The target was LigA, an aromatic ring-opening dioxygenase, or possibly one domain of it. Its site combined acidic helices, a hydrophobic patch, nearby loops and strands, and a proline-rich tail.

Target sequence: MTVRAGEPFDLARSAAEVAALLTAPLPAAGPAVAEGDPDSGEWRATTGEGFRAVPLWESDDDGDDDPDEAEEAAEARLDALVAELDTRWGPHHRVAVHVALLLKEEGTPVPALFDALLAEDCYGDLSVWGPLPGPGDRWVGVSVGRSDGDAPLVMAAVVSDRPILAPPPPAWL

Starting nanobody (VHH): QLQLVESGGGLVQAGGSMRLSCAASRNIRYHVLGWHRQAPGKQRELVAKIAEEWTNYADSVKGRFTISRDNTKNTVYLQMNSLKVEDTAVYYCAAWDVITRGDYWGQGTQVTVSS

The predicted pose of the binder on its target:
């Protein structure tokens, strides 16, 4: 559950929140820290060395009995956001977060940004832009995904002060 | 549920080429995709697999077979060149969902290589 629970998808709000990440302060060092809402404990943000991740939207799993339709609707909403951001920043490239999931399950360390997304069940691959102008070069990305068909879908945004690169796959892949 | 349908099999002379296609009923972007084959009286064996842009091949087909995919068409391909009689088998398309861990299989397509 995230602080976006119960809120409708809003394309303009989501795009504005991604753009605001370009100037967000990012710690130079230190561990990743997940912050919850003070009242509910729901995920609000994760901030770590050179990155920040936030929820943009969360699906309403109370009213949807078909997991495939929920995934398709969420993907269409992400596609709309990605298309809007492409007009602003040029074409994105994809980063395979699901490969980091495989590495983590075998006990291989992954970059802290991927750990942060995976800890919040944000298993969807990222659409990434960068370098973009900011306090220094910045990379931003968006995703939508979930850990299983019974969980809500979460649309997340990330910002990084370094390139967002998928780790190589496990050898058995 | 994801459904996979193979096409492109048939009869070909040794030294020839053939391309297999596998159409998926929905997007395949979170899947490890592969081709397996089963010759008469043999166990099913992995031929080729692809995850993102990473590919792996059985030693018996390296340099002759190429796996590829087109996510916009939900399709995976196997280009088979320099075919040998020992490549004769039923070829199956397979997909493994990295997130849900579900395995999906097609019904297979026969490839017969004549000498």
């Amino acid at each position: 559950m995230t602080v976006r629970a119960g809120e409708p998808f809003d394309l303009a709000r989501s795009a504005a929140e991604v753009a605001a990440l370009l100037t967000a302060p990012l710690p130079a060092a230190g561990p990743a820290v997940a912050e919850g809402d003070p009242d509910s404990g729901e995920w609000r943000a994760t901030t770590g060395e050179g990155f920040r991740a936030v929820p943009l939207w969360e699906s309403d799993d109370d009213g949807d009995d078909d997991p495939d339709e929920a995934e398709e609707a969420a993907e269409a909403r992400l596609d709309a956001l990605v298309a809007e951001l492409d007009t602003r920043w040029g074409p994105h490239h994809r980063v395979a977060v699901h490969v980091a999931l495989l590495l983590k399950e075998e006990g291989t360390p992954v970059p802290a940004l991927f750990d942060a997304l995976l800890a919040e069940d944000c298993y969807g691959d990222l659409s990434v832009w960068g370098p973009l102008p900011g306090p220094g070069d910045r990379w931003v990305g968006v995703s939508v995904g979930r850990s299983d068909g019974d969980a809500p879908l979460v649309m997340a945004a990330v910002v990084s002060d370094r390139p967002i690169l998928a780790p190589p796959p496990p050898a058995w892949l | 549920q994801l459904q996979l349908v193979e096409s492109g099999g048939g009869l070909v002379q040794a030294g020839g080429s053939m391309r297999l296609s596998c159409a998926a009923s929905r997007n395949i972007r979170y899947h490890v995709l592969g081709w397996h084959r089963q010759a008469p009286g043999k166990q099913r064996e992995l031929v080729a697999k692809i995850a993102e842009e990473w590919t792996n091949y059985a030693d018996s087909v390296k340099g002759r077979f190429t796996i590829s995919r087109d996510n916009t068409k939900n399709t995976v391909y196997l280009q088979m060149n320099s075919l040998k009689v020992e490549d004769t088998a039923v070829y199956y398309c397979a997909a493994w969902d990295v997130i849900t861990r579900g395995d999906y299989w097609g019904q297979g397509t026969q490839v017969t290589v004549s000498s």

Residues are numbered sequentially along each chain, not by an antibody scheme. On the target, H98, V99 and L102 formed the patch, with E105 beside it, and the tail ended in W172 and L173. All structures and binding outcomes here were computed, and none was tested experimentally.

## Trial 1: V32F

Binder V32, in CDR1, only grazed target L173. For the V32F variant, predicted binding deteriorated sharply relative to the starting design. No reliable pose emerged, so the cause was uncertain, but a phenyl ring may have needed more room than this position offered.

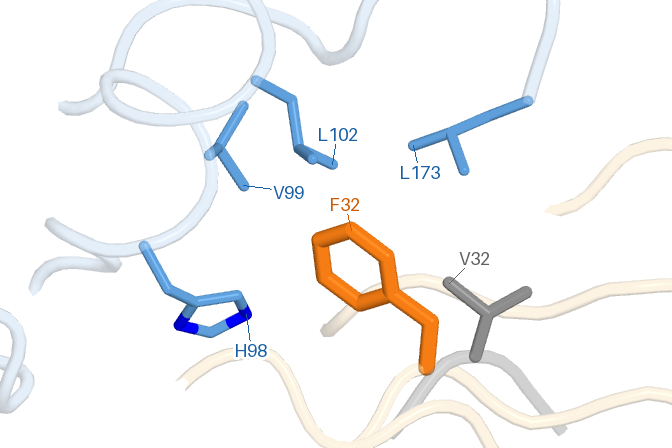
V32F near target H98, V99, L102 and L173, with the old side chain gray, the new one orange and target residues blue. These views use one predicted model apiece and draw its polar contacts as dashes; a bond that most other predictions lack is treated as absent in the text.

## Trial 2: A51G

Binder A51, in CDR2, rested against target L173. In the models, A51G appeared to compromise binding severely, and the nanobody could not be placed with confidence. Glycine removes the methyl group and frees the backbone, so lost hydrophobic contact or a looser loop could have been responsible.

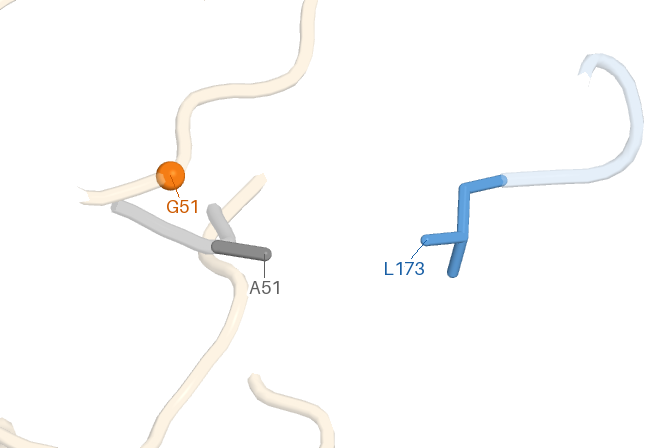
A51G beside target L173.

## Trial 3: W54M+V98S

Binder W54, in CDR2, lay against target V99 and P169, while binder V98, in CDR3, met target H98 and L102. W54M+V98S seemed to hurt predicted binding badly and left no dependable pose. Both mutations reduced nonpolar surface at the interface, a plausible cost, though their effects could not be separated.

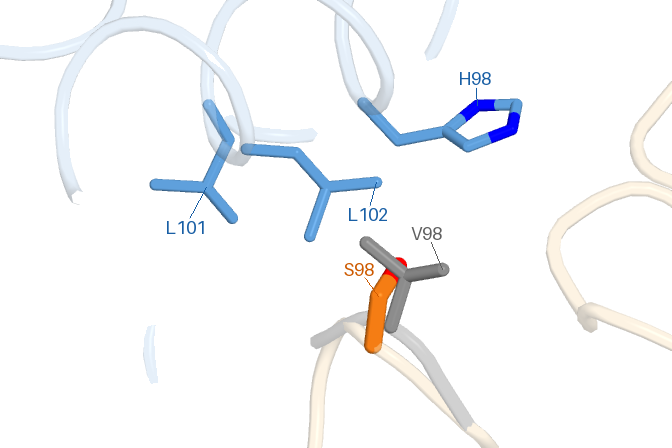
V98S, laid onto the earlier design's pose, with target H98, L101 and L102.

## Trial 4: I99W

Binder I99, in CDR3, leaned on target Y123. With I99W, modelled binding deteriorated, and the starting design remained the running best. The pose was too uncertain to read contacts from, but the large indole may have fitted poorly where a compact branched chain had sat.

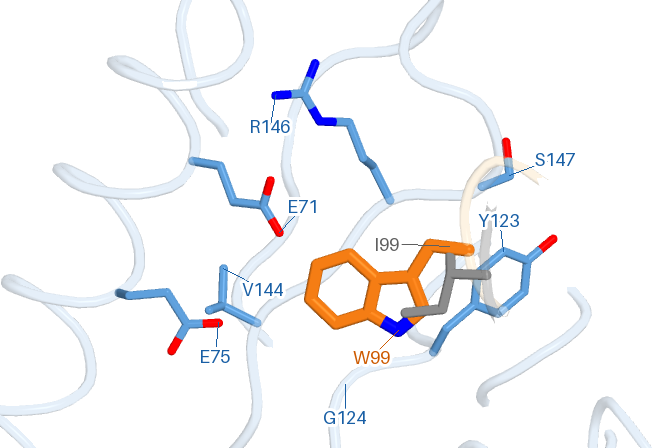
I99W with nearby target residues, including Y123, R146 and S147.

## Trial 5: H31F

Binder H31, in CDR1, had no persistent contact with the target. By the calculations, H31F appeared to boost binding, and it became part of the running best.

F31 made no lasting contact either, but binder W54 gained packing against target L173. The benefit may have been indirect, with the more hydrophobic ring settling the nanobody's own loops.

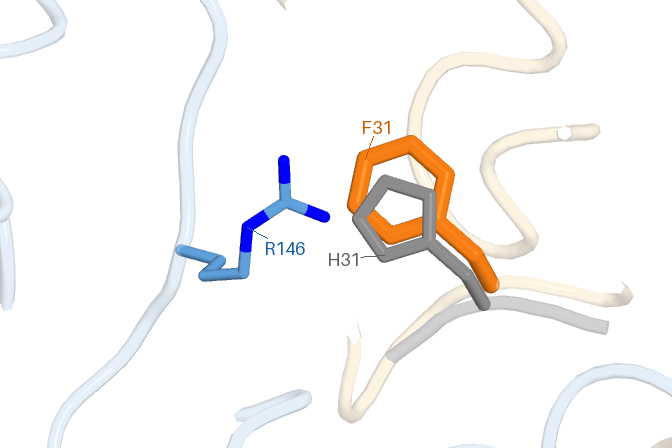
H31F shown with target R146.

## Trial 6: Y30R+D97W

Binder Y30, in CDR1, nestled against target H98, G124 and D125 and hydrogen-bonded to the backbone of that aspartate. Binder D97, in CDR3, had no regular target partner. Y30R+D97W seemed to do great harm to predicted binding, and no trustworthy pose was found. Losing the well-connected tyrosine was a likely cause, although the new tryptophan could also have disturbed CDR3.

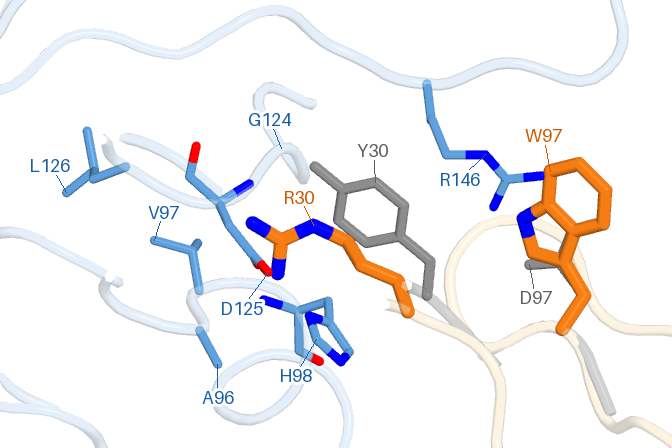
Y30R+D97W, laid onto the earlier design's pose, near target H98, G124, D125 and R146.

## Trial 7: T55S+R101K

Binder T55, in CDR2, made no sustained target contact, while binder R101, in CDR3, formed a salt bridge with target E105. For T55S+R101K, binding was predicted to improve, and both mutations joined H31F in the running best.

Binder K101 kept the salt bridge, and S55 still had no stable partner. The contacts did not explain the gain, and neither mutation could be credited alone.

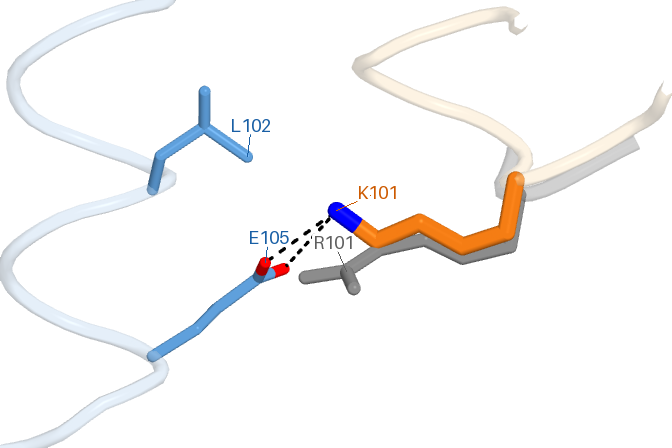
R101K beside target L102 and E105.

## Trial 8: W96Y

Binder W96, in CDR3, touched both target L102 and W172. As modelled, W96Y appeared to compromise binding and was not kept.

The tyrosine hydrogen-bonded to target E105, and binder V32 took up contact with target L102 and W172. However, binder N56 lost its hydrogen bond to the target L173 backbone, and binder R26 came near the like-charged target R146. These wider changes may have cost more than the new bond returned.

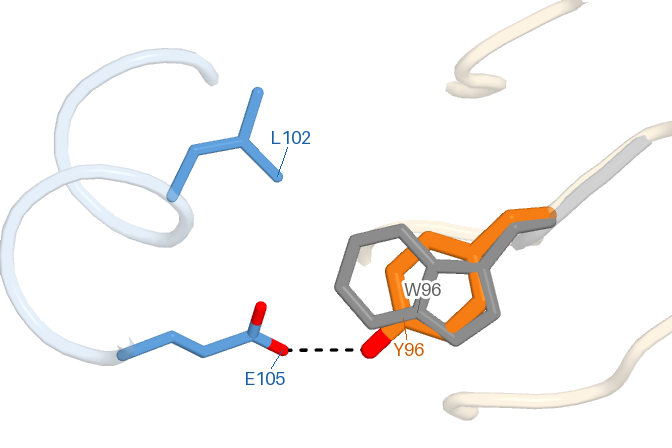
W96Y near target L102 and E105, with the old binder laid onto the new pose.

## Trial 9: W96L

Leucine next replaced the same binder tryptophan, which packed against target L102 and W172. W96L seemed roughly neutral for predicted binding, and the running best kept W96.

The leucine had no consistent target contact, and binder K49 lost its hydrogen bond to the target W172 backbone. Meanwhile, binder R26, R29 and Y30 gained contacts with target D68, H98 and R146, respectively. Either these compensated, or the tryptophan contributed less than its size suggested.

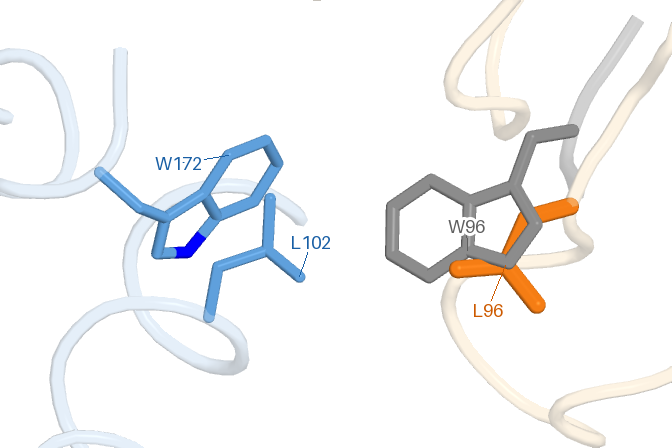
W96L with target L102 and W172.

## Trial 10: R26Q+A51F

Binder R26, in CDR1, formed salt bridges with target D68 and E71, and binder A51 touched target L173. For R26Q+A51F, computed binding fell steeply.

The glutamine only brushed target D68, whereas the phenylalanine reached target H98, V99, L102 and L173. Binder E52 lost its packing against target A96 and H98. The missing salt bridges, crowding by the ring, or both may have outweighed the added contacts.

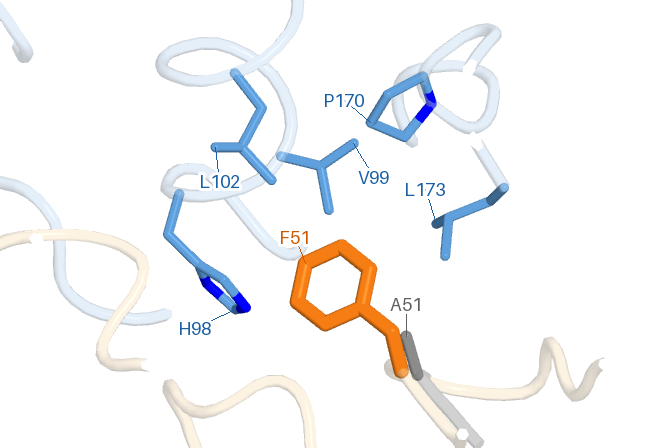
A51F among target H98, V99, L102, P170 and L173.

## Trial 11: W96Y+V98Y

Binder W96 contacted target L102 and W172, and binder V98 contacted target H98 and L102. According to the prediction, W96Y+V98Y appeared to weaken binding greatly.

Binder Y96 hydrogen-bonded to target E105, while binder Y98 bonded to target H98 and packed against target H98, L101 and L102. Yet the pose shifted, and binder Y30 lost contact with target G124. Accommodating both tyrosines may have spoiled the fit elsewhere.

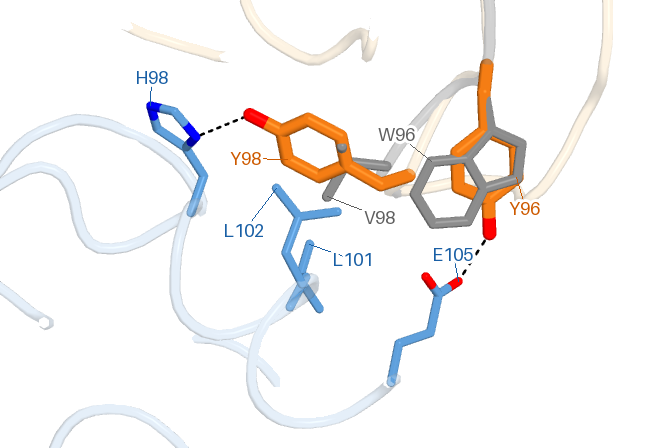
W96Y+V98Y near target H98, L101, L102 and E105, with the old binder laid onto the new pose.

## Trial 12: K101N

Binder K101 formed a salt bridge with target E105. K101N seemed to hurt modelled binding severely.

The shorter, neutral asparagine scarcely reached that glutamate. Binder Y30 also lost packing against target D125, and binder E52 lost its hydrogen bond to target H98. Since both arginine and lysine had formed the bridge, a long, positive side chain probably helped anchor the interface here.

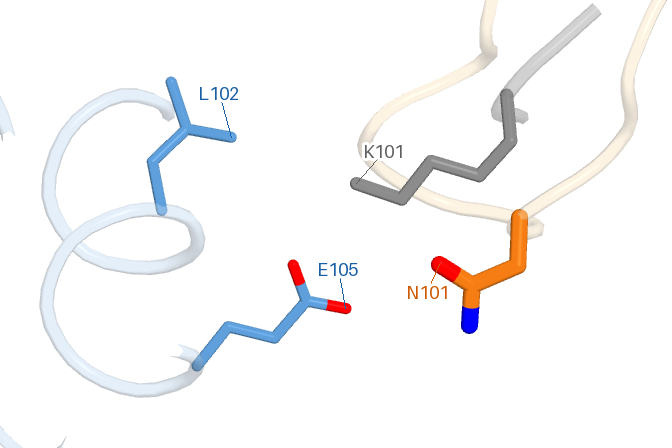
K101N beside target L102 and E105.

## Trial 13: Y30K

Binder Y30 lay against target H98, G124 and D125, with a hydrogen bond to the backbone of the last. With Y30K, binding was expected to deteriorate.

The lysine formed a salt bridge with target E71 instead, and the pose moved. Binder K49 and A51 lost their holds on target W172 and L173. A flexible positive chain apparently could not replace the aromatic ring, and may have drawn CDR1 toward the acidic helix.

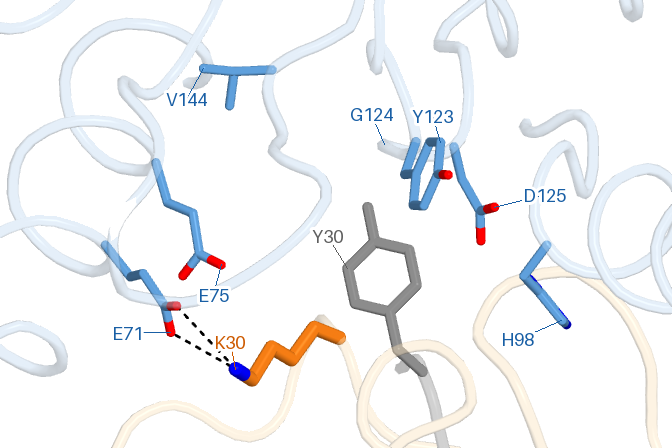
Y30K with surrounding target residues, including E71, H98, G124 and D125.

## Trial 14: V32L+V98Y

Binder V32 made only glancing contact with target L173, and binder V98 sat against target H98 and L102. In the models, V32L+V98Y appeared to compromise binding heavily and gave no credible pose. Both mutations enlarged a valine, so crowding was plausible and agreed with earlier trials, but neither could be singled out.

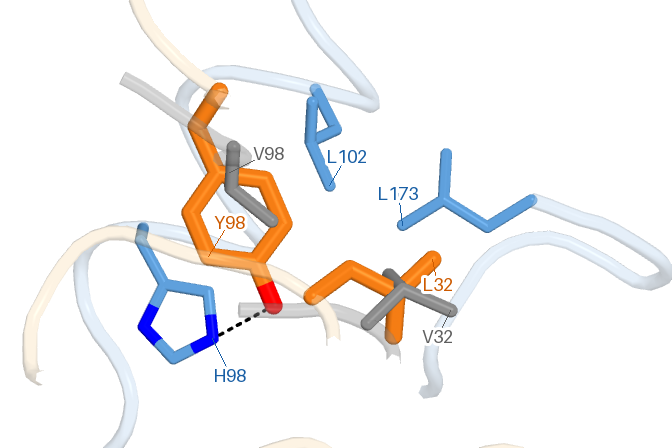
V32L+V98Y with target H98, L102 and L173.

## Trial 15: K49W+E52W

In CDR2, binder K49 hydrogen-bonded to the target W172 backbone, while binder E52 packed against target A96 and H98 and hydrogen-bonded to that histidine. K49W+E52W seemed very damaging to predicted binding, and the pose was unresolved. Two bulky rings probably could not reproduce those polar interactions, and may also have overfilled the space.

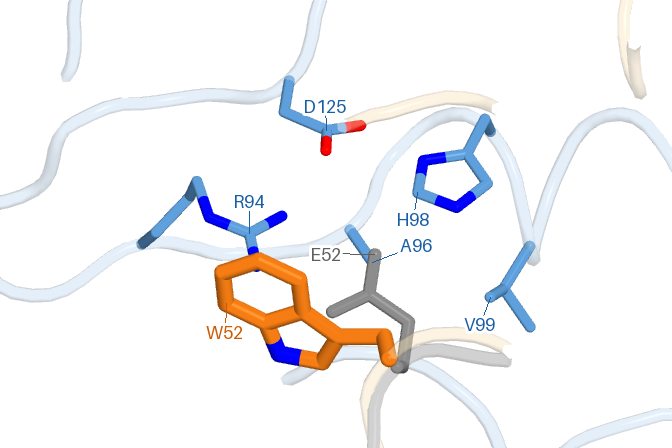
E52W, laid onto the earlier design's pose, with target R94, A96, H98, V99 and D125.

## Trial 16: A51L

Binder A51 touched only target L173. For the A51L variant, predicted binding improved greatly, and the mutation entered the running best.

The leucine kept that contact and added target P170. Binder K49 gained packing against target L173, binder W54 against target P168, and binder R26 against target D68. Leucine probably filled a nonpolar space along the tail that alanine and glycine left open. Phenylalanine had reached toward the helical patch instead, though it was tried only alongside R26Q.

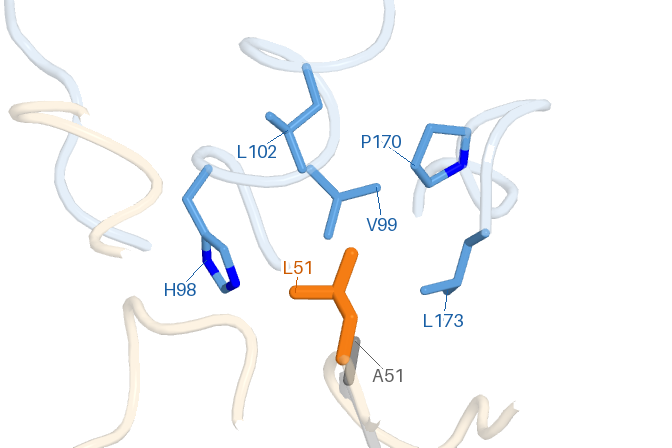
A51L among target H98, V99, L102, P170 and L173.

## The resulting design and what the target favored

The best design overall was H31F+A51L+T55S+R101K. It was predicted to bind far better than the starting nanobody, and its interface was modelled with confidence.

Final sequence: QLQLVESGGGLVQAGGSMRLSCAASRNIRYFVLGWHRQAPGKQRELVAKILEEWSNYADSVKGRFTISRDNTKNTVYLQMNSLKVEDTAVYYCAAWDVITKGDYWGQGTQVTVSS

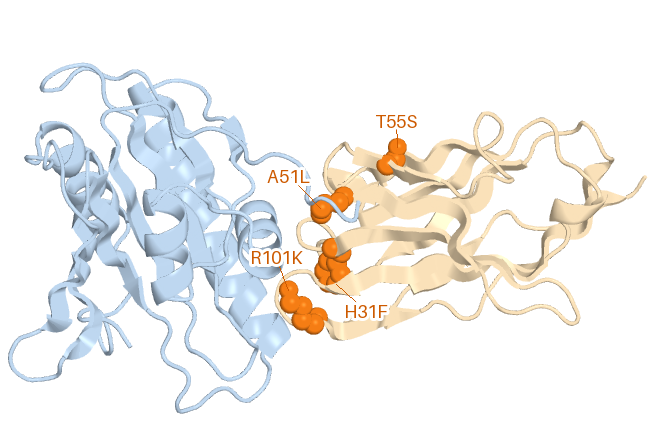
The final complex, with the target pale blue, the binder pale orange and the side chains that differ from the start as orange spheres.

The predictions favored close hydrophobic packing along the target's tail. Leucine at binder position 51 gave the largest gain, while binder W54 covered target V99, P168, P169 and L173. Polar binder residues K49 and N56 complemented them with hydrogen bonds to the tail's backbone.

Around target H98 and L102, the favored designs kept an aromatic Y30, a hydrogen-bonding E52 and a compact V98 on the binder, although the last two were never mutated alone. In the final model, binder E52 also formed a salt bridge with target R94. Binder position 99 preferred isoleucine, which met target Y123 and S147, over tryptophan. Binder position 96 tolerated leucine better than tyrosine, and position 31 benefited from phenylalanine without a steady contact of its own.

Acidic target residues were best matched by long, positive side chains. The clearest case was lysine or arginine at binder position 101, opposite target E105. Binder R26, paired with target E72 in the final model, fitted the same pattern on weaker evidence.

The predictions argued against glycine at binder position 51, a positive residue at 30, a short neutral one at 101, and extra bulk at 32 or 99. Large aromatics at binder positions 49, 52 and 98 were also suspect, though tried only in paired mutations. New hydrogen bonds or salt bridges did not improve predicted binding when the pose shifted and established contacts were lost.